Student: The target is ferredoxin, with this sequence: MTVQHEAETVGESHDLLEVWIDQDLCTGDGICAQYAPEVFELDIDGLAYVKGGDDELLQAPGATTPVPLPLLRDVTDSAKECPGDCIHVRRVSDKVEVYGPDAE

The starting nanobody is: QVQLVESGGGSVQAGGSLRLSCAASGKNFYIYEMGWFRQAPGKEREGVAALNRYEGIRYYADSVKGRFTVSLDNAKNTVYLQMNSLKPEDTALYYCAAKVFLFLSDGGIRDEEYWGQGTQVTVSA

Predicted structure:
């Protein structure tokens, strides 16, 4: 079964997953950073933040970072195990939460 | 969990056009790849077109390249196959398929593949 390749960007129909942390609910125990250290990091204030490009911590409220598919399970493990229930994973296209406290 | 429903099939004369739709429904899922396959009587099923949503890449069989276009409406979770310049050789049962991550309430993720029931396309000479 063969589908021939023609690579092109699909533009606005392209959909990714993104993750953000509610710092108001973060307990600071480090569990979320342990499961996905490429995505999350504890800062010196004891709270977890998402990482942007070049490992920059994104400290603005509600900041999001894309979830690379190879890391998806690590991110959802962090969201499940986080004692504060503070990690949210949603689709970029429609902002529907698929995993986290606001998922249906 | 996730349902795929095709529509838009039918009969047309050669040179005509049809647009197939495949609507996905369900909860707590992410479709990372959708595709169209077809099977004509007495032939093996073949891939027609596919779209990888994560990479943003479209793929086409050589036999349909330039005539068919796959596209996506994320707001409706619907993939389309625009079929132009149809030929009798395009007559087949067309299936939608999707590769999906399902997010489970117990913390798990399942990588699942779903198929529609198919929609018939018939092209008369």
């Amino acid at each position: 079964m063969t589908v021939q390749h023609e690579a092109e960007t699909v533009g606005e129909s392209h959909d990714l997953l993104e993750v953000w942390i509610d710092q108001d609910l973060c307990t600071g125990d480090g569990i979320c950073a342990q499961y996905a250290p490429e995505v999350f990091e504890l800062d010196i204030d004891g709270l977890a933040y998402v990482k942007g490009g070049d490992d920059e911590l994104l400290q603005a409220p509600g900041a999001t970072t894309p979830v690379p598919l190879p890391l998806l399970r690590d991110v959802t493990d962090s969201a499940k195990e986080c004692p504060g229930d503070c990690i949210h994973v949603r689709r970029v296209s429609d902002k529907v939460e698929v995993y986290g406290p606001d998922a249906e | 969990q996730v349902q795929l429903v095709e529509s838009g099939g039918g009969s047309v004369q050669a040179g005509g056009s049809l647009r197939l739709s495949c609507a996905a429904s369900g909860k707590n899922f992410y479709i990372y790849e959708m595709g169209w396959f077809r099977q004509a009587p007495g032939k093996e099923r073949e891939g027609v077109a596919a779209l990888n949503r994560y990479e943003g890449i479209r793929y086409y069989a050589d036999s349909v390249k330039g005539r068919f276009t796959v596209s996506l409406d994320n707001a409706k979770n619907t993939v389309y196959l625009q079929m132009n310049s149809l030929k009798p050789e395009d007559t087949a049962l067309y299936y939608c398929a999707a590769k999906v991550f399902l997010f489970l309430s117990d913390g798990g993720i399942r990588d699942e593949e779903y198929w529609g029931q198919g929609t018939q396309v018939t092209v008369s000479a």

Tutor: All structures and binding effects here are computed predictions, not experimental measurements.

Student: Numbering each chain sequentially, what does swapping the binder's Arg58 to Tyr do?

Tutor: Arg58, in CDR2, rests against target Val10. Computed binding goes down sharply, and the variant cannot be placed reliably. A rigid, neutral ring may suit this acidic stretch less than a flexible, positive chain.

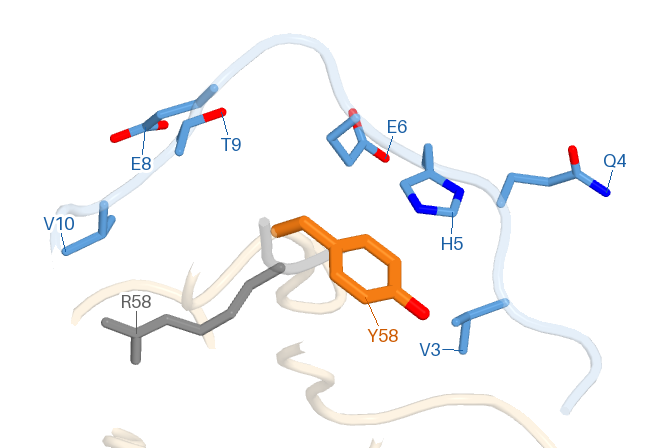
Arg58 to Tyr near target Glu6, Glu8 and Val10, with the old side chain gray, the new orange and target residues blue. The close-ups each come from a single predicted structure, whose polar contacts are dashed; the description keeps to bonds found in a majority of the models.

Student: And Gly56 to Glu?

Tutor: This CDR2 glycine makes a backbone hydrogen bond with target Val10. The variant underperforms badly in silico, with no dependable docking. Glutamate may crowd that close approach or repel target Glu8.

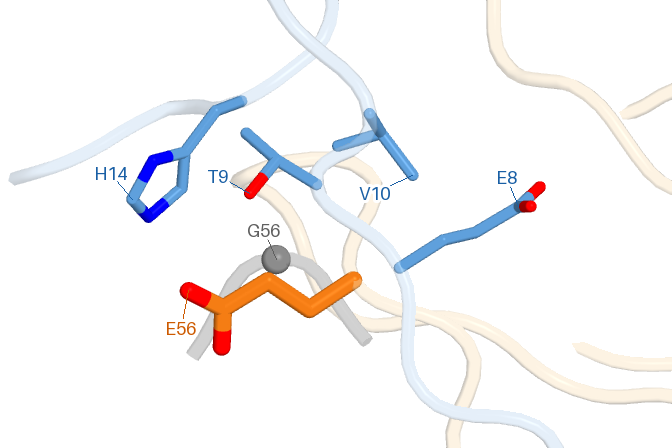
Gly56 to Glu, overlaid on the earlier pose, near target Glu8 and Val10.

Student: What about Arg53 to Trp with Tyr54 to Phe?

Tutor: In CDR2, Arg53 forms a salt bridge with target Asp15, while Tyr54 lies against target Leu16, Pro68 and Leu69 and hydrogen-bonds to Leu69's backbone. The pair comes out behind in the prediction, its placement uncertain. Losing the charge or the hydroxyl could be responsible.

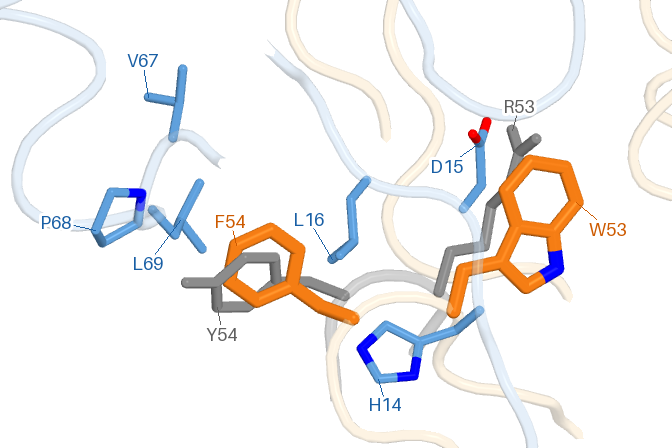
Arg53 to Trp and Tyr54 to Phe near target Asp15, Leu16 and Leu69.

Student: How does Phe29 to Thr fare?

Tutor: Phe29, in CDR1, hydrogen-bonds through its backbone to target Arg91. Computed binding goes up greatly, making this the best design so far and the base for what follows. Thr29 keeps that bond, binder Leu51 now meets target Ser13, and binder Arg53 shifts its backbone bond from target His14 to Asp15. Shedding the bulky ring may let the loops settle better.

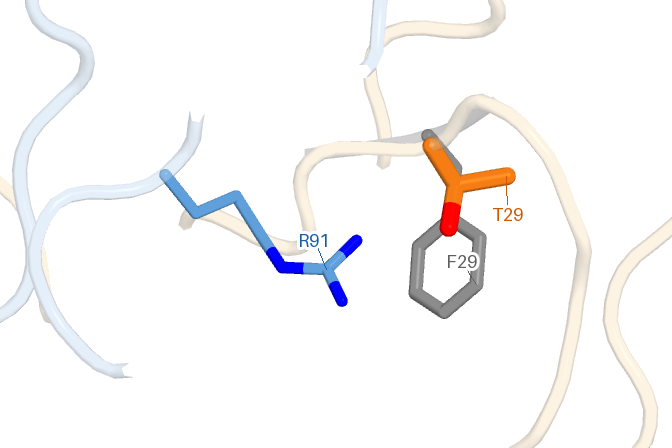
Phe29 to Thr beside target Arg91.

Student: What about Leu51 to Phe with Gly108 to Ser?

Tutor: Leu51, in CDR2, touches target Ser13; Gly108, in CDR3, has no lasting contact. This is expected to be a much weaker binder. No trustworthy arrangement emerges, so contacts cannot apportion the blame.

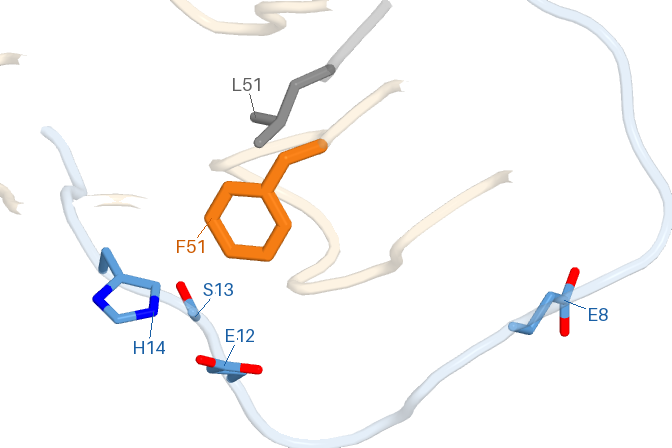
Leu51 to Phe near target Glu12, Ser13 and His14.

Student: And Leu51 to Phe alone?

Tutor: Starting from the same contact with target Ser13, computed binding again falls steeply. The ring only grazes Ser13, and the binder loses contacts elsewhere: Tyr30 with target Leu69, Asn74 with target Ser93, and Arg58's salt bridge with target Glu8. Phenylalanine is probably too bulky here.

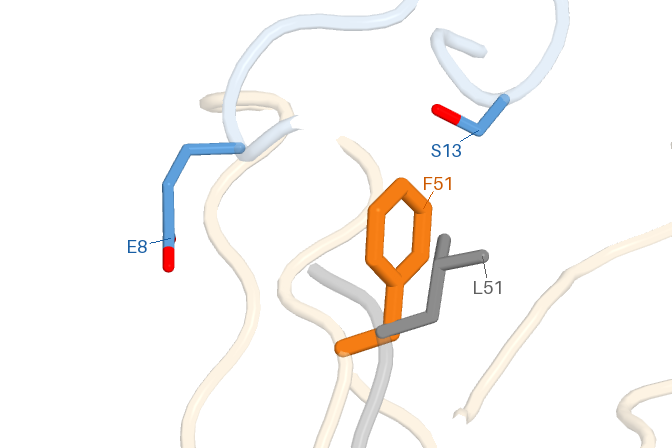
Leu51 to Phe beside target Glu8 and Ser13.

Student: What happens with Tyr30 to Asn?

Tutor: Tyr30, in CDR1, nestles among target Asp15, Leu16, Leu17, Leu69 and Arg91, hydrogen-bonding to Asp15's backbone. The variant comes out far behind in the prediction, with no settled position. Asparagine is likely too short to cover that patch.

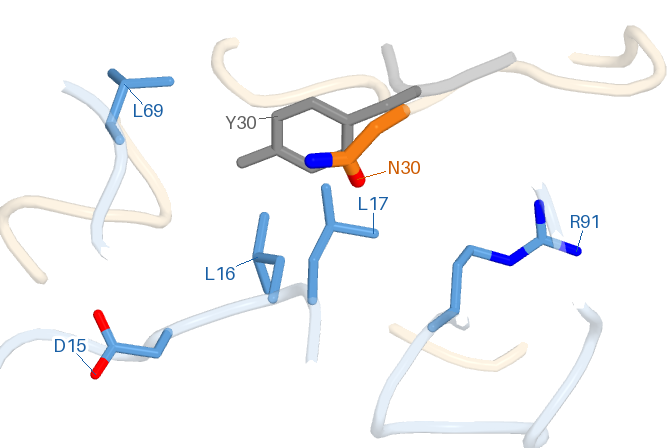
Tyr30 to Asn among target Asp15, Leu16, Leu17, Leu69 and Arg91.

Student: And Ile109 to Leu?

Tutor: Ile109, in CDR3, sits against Leu72, Arg73 and Thr76 in the target's helical region, its backbone bonding to Arg73. The swap underperforms heavily in silico. The nanobody docks differently, with Leu109 against target Glu18, Thr64, Thr65 and Pro66. The contacts don't explain why so small a change moves it.

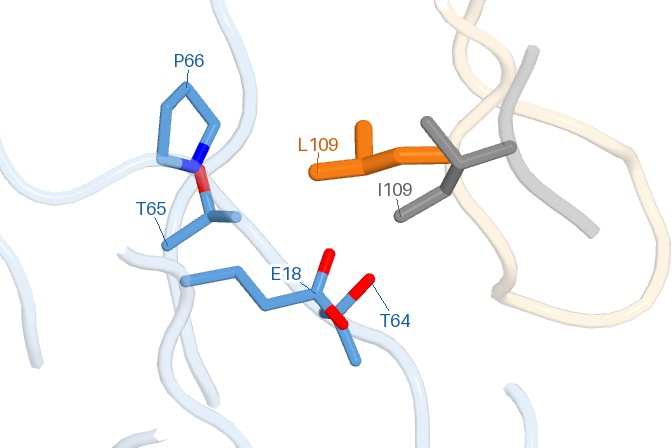
Ile109 to Leu near target Glu18, Thr64, Thr65 and Pro66, with the old binder overlaid on the new pose.

Student: What if Leu51 to Phe and Ile109 to Leu are combined?

Tutor: Leu51 meets target Ser13, and Ile109 the helical patch. Computed binding drops a long way. Docking is again altered, with Leu109 by target Glu18 and Thor64 through Pro66, and Phe51 without a stable partner. Neither swap appears to offset the other.

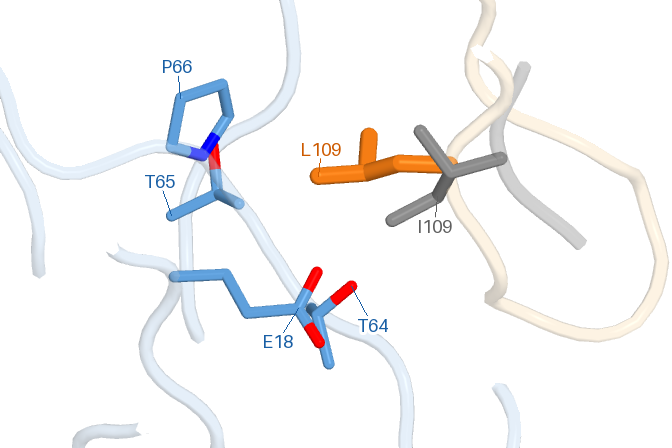
Ile109 to Leu by target Glu18 and Pro66, with the old binder superimposed on the new pose.

Student: How about Phe103 to Trp?

Tutor: Phe103, in CDR3, fits against target Leu72, Thr76, Val98 and Tyr99. A far weaker binder is expected, and its placement is unclear. The larger ring may overfill this mostly nonpolar site.

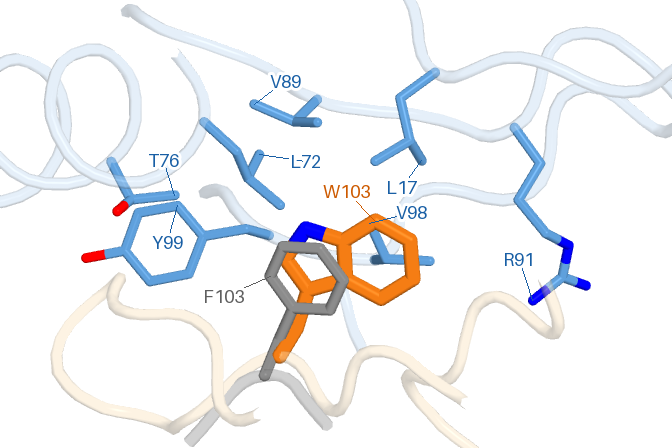
Phe103 to Trp, overlaid on the earlier pose, among target Leu72, Thr76, Val98 and Tyr99.

Student: And Tyr54 to Phe with Lys99 to Val?

Tutor: Tyr54 contacts target Leu16 and Leu69, bonding to the latter's backbone; Lys99, in CDR3, just brushes target Met1. The variant lands far behind in the prediction, without reliable contacts. The missing hydroxyl may matter, as may losing a positive charge against an acidic target.

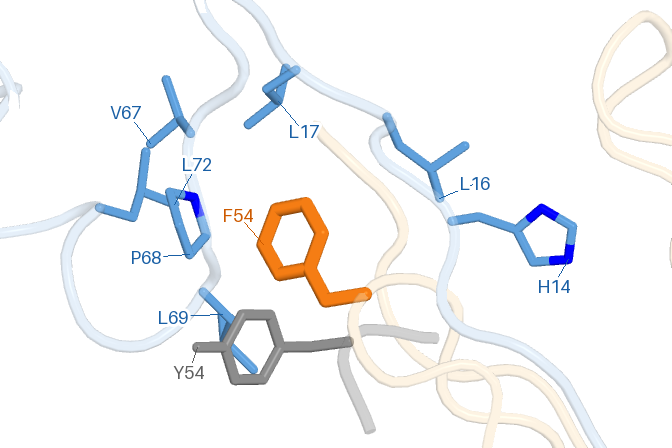
Tyr54 to Phe near target His14, Leu16 and Leu69.

Student: What do Asp106 to Glu and Ile109 to Glu do together?

Tutor: In CDR3, Asp106 skims target Lys80, while Ile109 covers target Leu72, Arg73 and Thr76. Computed binding goes down markedly, and the docking is unresolved. Putting a charge against target Leu72 is plausibly costly, though neither swap is isolated.

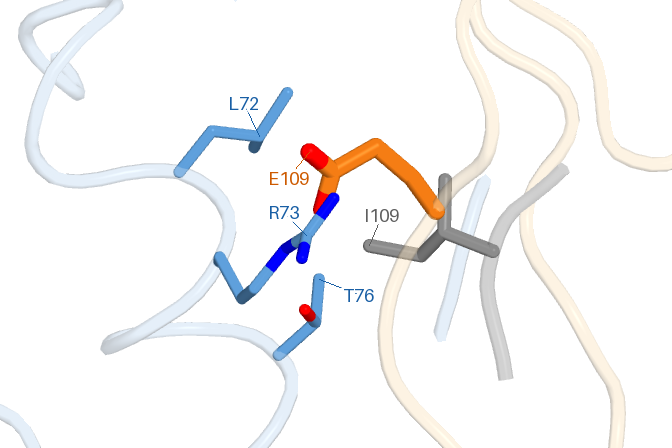
Ile109 to Glu beside target Leu72, Arg73 and Thr76.

Student: And Tyr30 to Asn with Glu113 to Gly?

Tutor: Tyr30 fills the patch around target Leu16; Glu113, in CDR3, scarcely reaches target Met1. The pair underperforms severely in silico and finds no clear position. Asn30 is already damaging alone, so the lost ring could suffice to explain this.

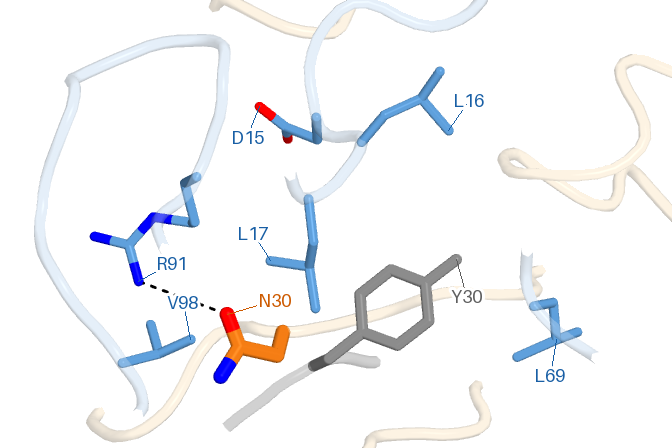
Tyr30 to Asn near target Leu16, Leu17 and Arg91.

Student: What about Asn28 to Ser with Ile57 to Leu?

Tutor: Asn28, in CDR1, hydrogen-bonds to the backbone of target Glu104; Ile57, in CDR2, lightly contacts target Glu6 and Glu8. Predicted binding is much weaker, with the geometry in doubt. Serine may fall short of that bond, or leucine may reshape CDR2.

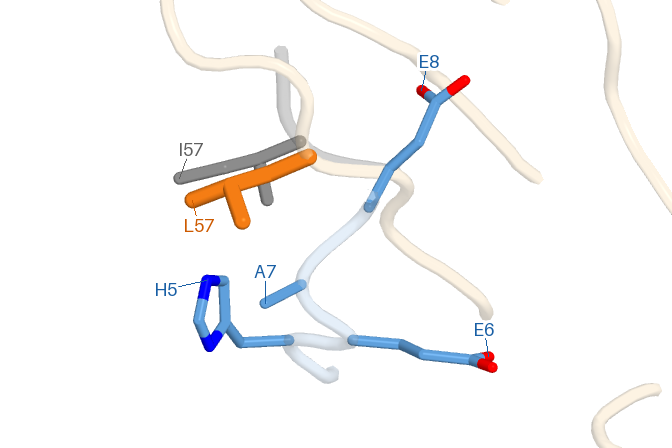
Ile57 to Leu, overlaid on the earlier pose, near target Glu6, Ala7 and Glu8.

Student: How do Tyr59 to Lys and Phe103 to Arg fare?

Tutor: Tyr59, in CDR2, leans on target Gln4, and Phe103 occupies the site by target Leu72 and Val98. This variant trails far behind in the prediction, with no convincing fit. Arginine probably suits that greasy site poorly, but either lost ring could contribute.

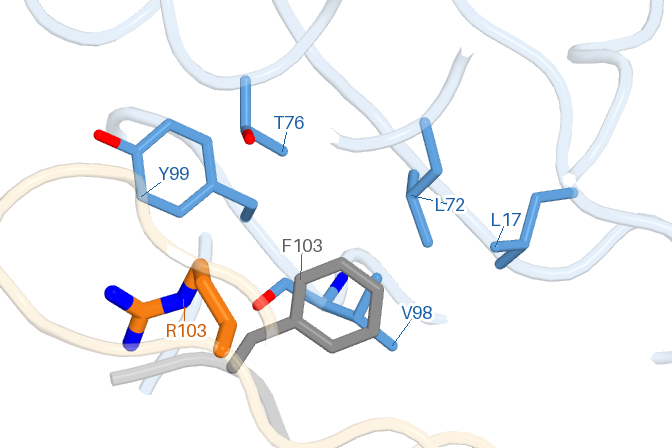
Phe103 to Arg, overlaid on the earlier pose, near target Leu72, Val98 and Tyr99.

Student: And Phe103 to Leu?

Tutor: The original ring spans target Leu72, Thr76, Val98 and Tyr99. Computed binding goes down sharply, leaving the new contacts uncertain. Since tryptophan also loses, the site seems to need phenylalanine's size and shape as well as its hydrophobicity.

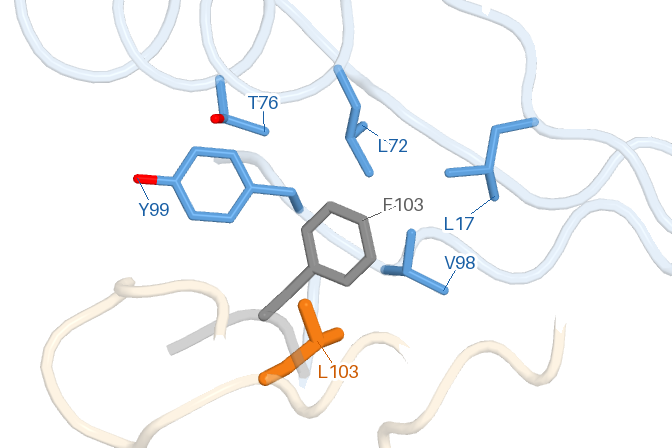
Phe103 to Leu among target Leu72, Thr76, Val98 and Tyr99.

Student: What about Asn28 to Lys with Arg58 to Asn?

Tutor: Asn28 bonds to target Glu104's backbone, and in the best design so far Arg58 forms a salt bridge with target Glu8. The variant is expected to bind far more weakly and has no firm placement. Asparagine cannot make that bridge, a possible cause, though Lys28 may also hurt.

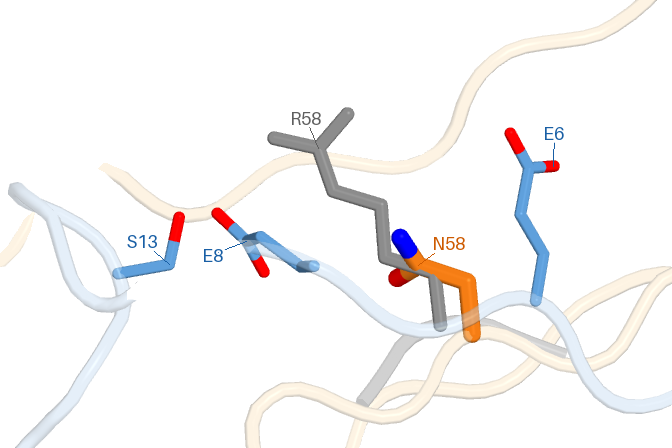
Arg58 to Asn, overlaid on the earlier pose, near target Glu6, Glu8 and Ser13.

Student: And Ile109 to Leu with Asp111 to Glu?

Tutor: Ile109 lies against target Leu72, Arg73 and Thr76; Asp111, also in CDR3, has no persistent target contact. The pair outperforms the best design so far in silico, and both swaps carry forward. Leu109 keeps isoleucine's contacts, including the backbone bond to Arg73, while Glu111 gains no steady partner. Because Leu109 alone loses and docks elsewhere, Glu111 may help hold the loop in shape, but the contacts don't show how.

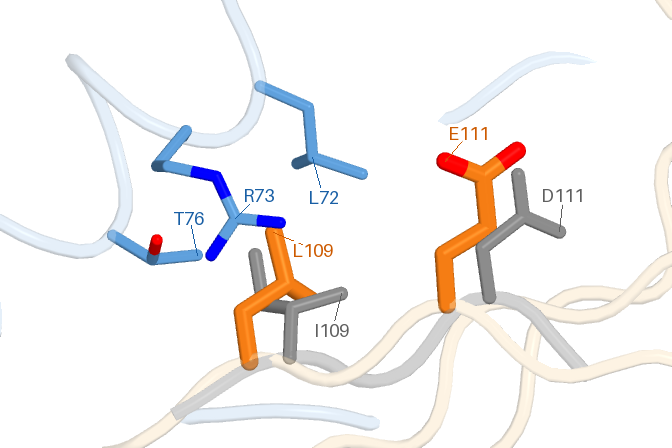
Ile109 to Leu and Asp111 to Glu with target Leu72, Arg73 and Thr76.

Student: What does Gly107 to Tyr do?

Tutor: Gly107, in CDR3, only grazes target Thr76, Lys80 and Tyr99. The swap comes out far behind in the prediction, with no dependable docking. There may be no room for a ring, or the loop may need glycine's flexibility.

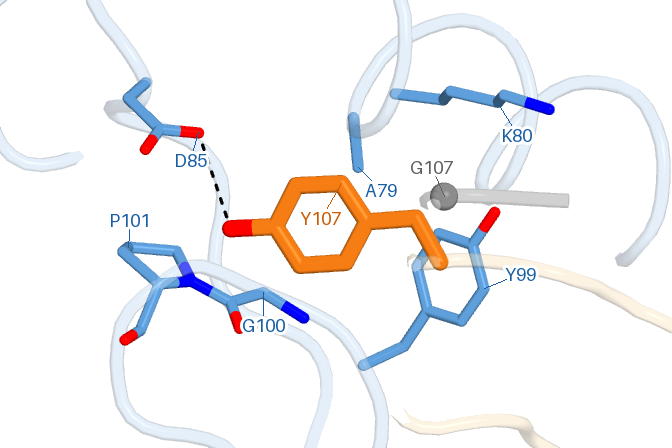
Gly107 to Tyr near target Lys80, Asp85 and Tyr99.

Student: Which design is best overall?

Tutor: The one carrying Phe29 to Thr, Ile109 to Leu and Asp111 to Glu, expected to be a much stronger binder than the start: QVQLVESGGGSVQAGGSLRLSCAASGKNTYIYEMGWFRQAPGKEREGVAALNRYEGIRYYADSVKGRFTVSLDNAKNTVYLQMNSLKPEDTALYYCAAKVFLFLSDGGLREEEYWGQGTQVTVSA

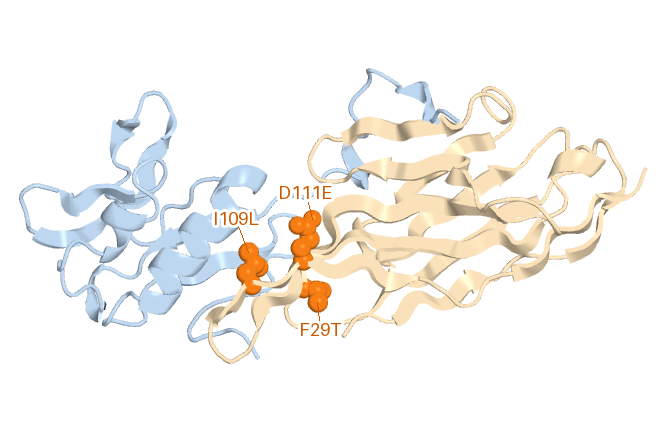
The final complex, with the target pale blue, the binder pale orange and the changed side chains as orange spheres.

Student: So what does this target want from a binder?

Tutor: The predictions favor aromatic and nonpolar side chains over its leucines: binder Tyr30 and Tyr54 around target Leu16 and Leu69, both also bonding to target backbone; Phe101 against target Leu69 and Leu72; and Phe103 by target Leu72, Val98 and Tyr99. Binder position 109 suits a branched nonpolar residue, with leucine favored only alongside Glu111.

For the target's acidic and polar stretches, they favor keeping binder Arg53 paired with target Asp15, Arg58 near target Glu6 and Val10, and Asn28 bonded to target Glu104's backbone. At binder position 29, which makes its contact through the backbone, they prefer threonine to phenylalanine.

They argue against extra bulk at binder positions 51, 56 and 107, shrinking Tyr30, or resizing Phe103. Charges on the nonpolar patch also look unfavorable, though that evidence comes only from paired swaps.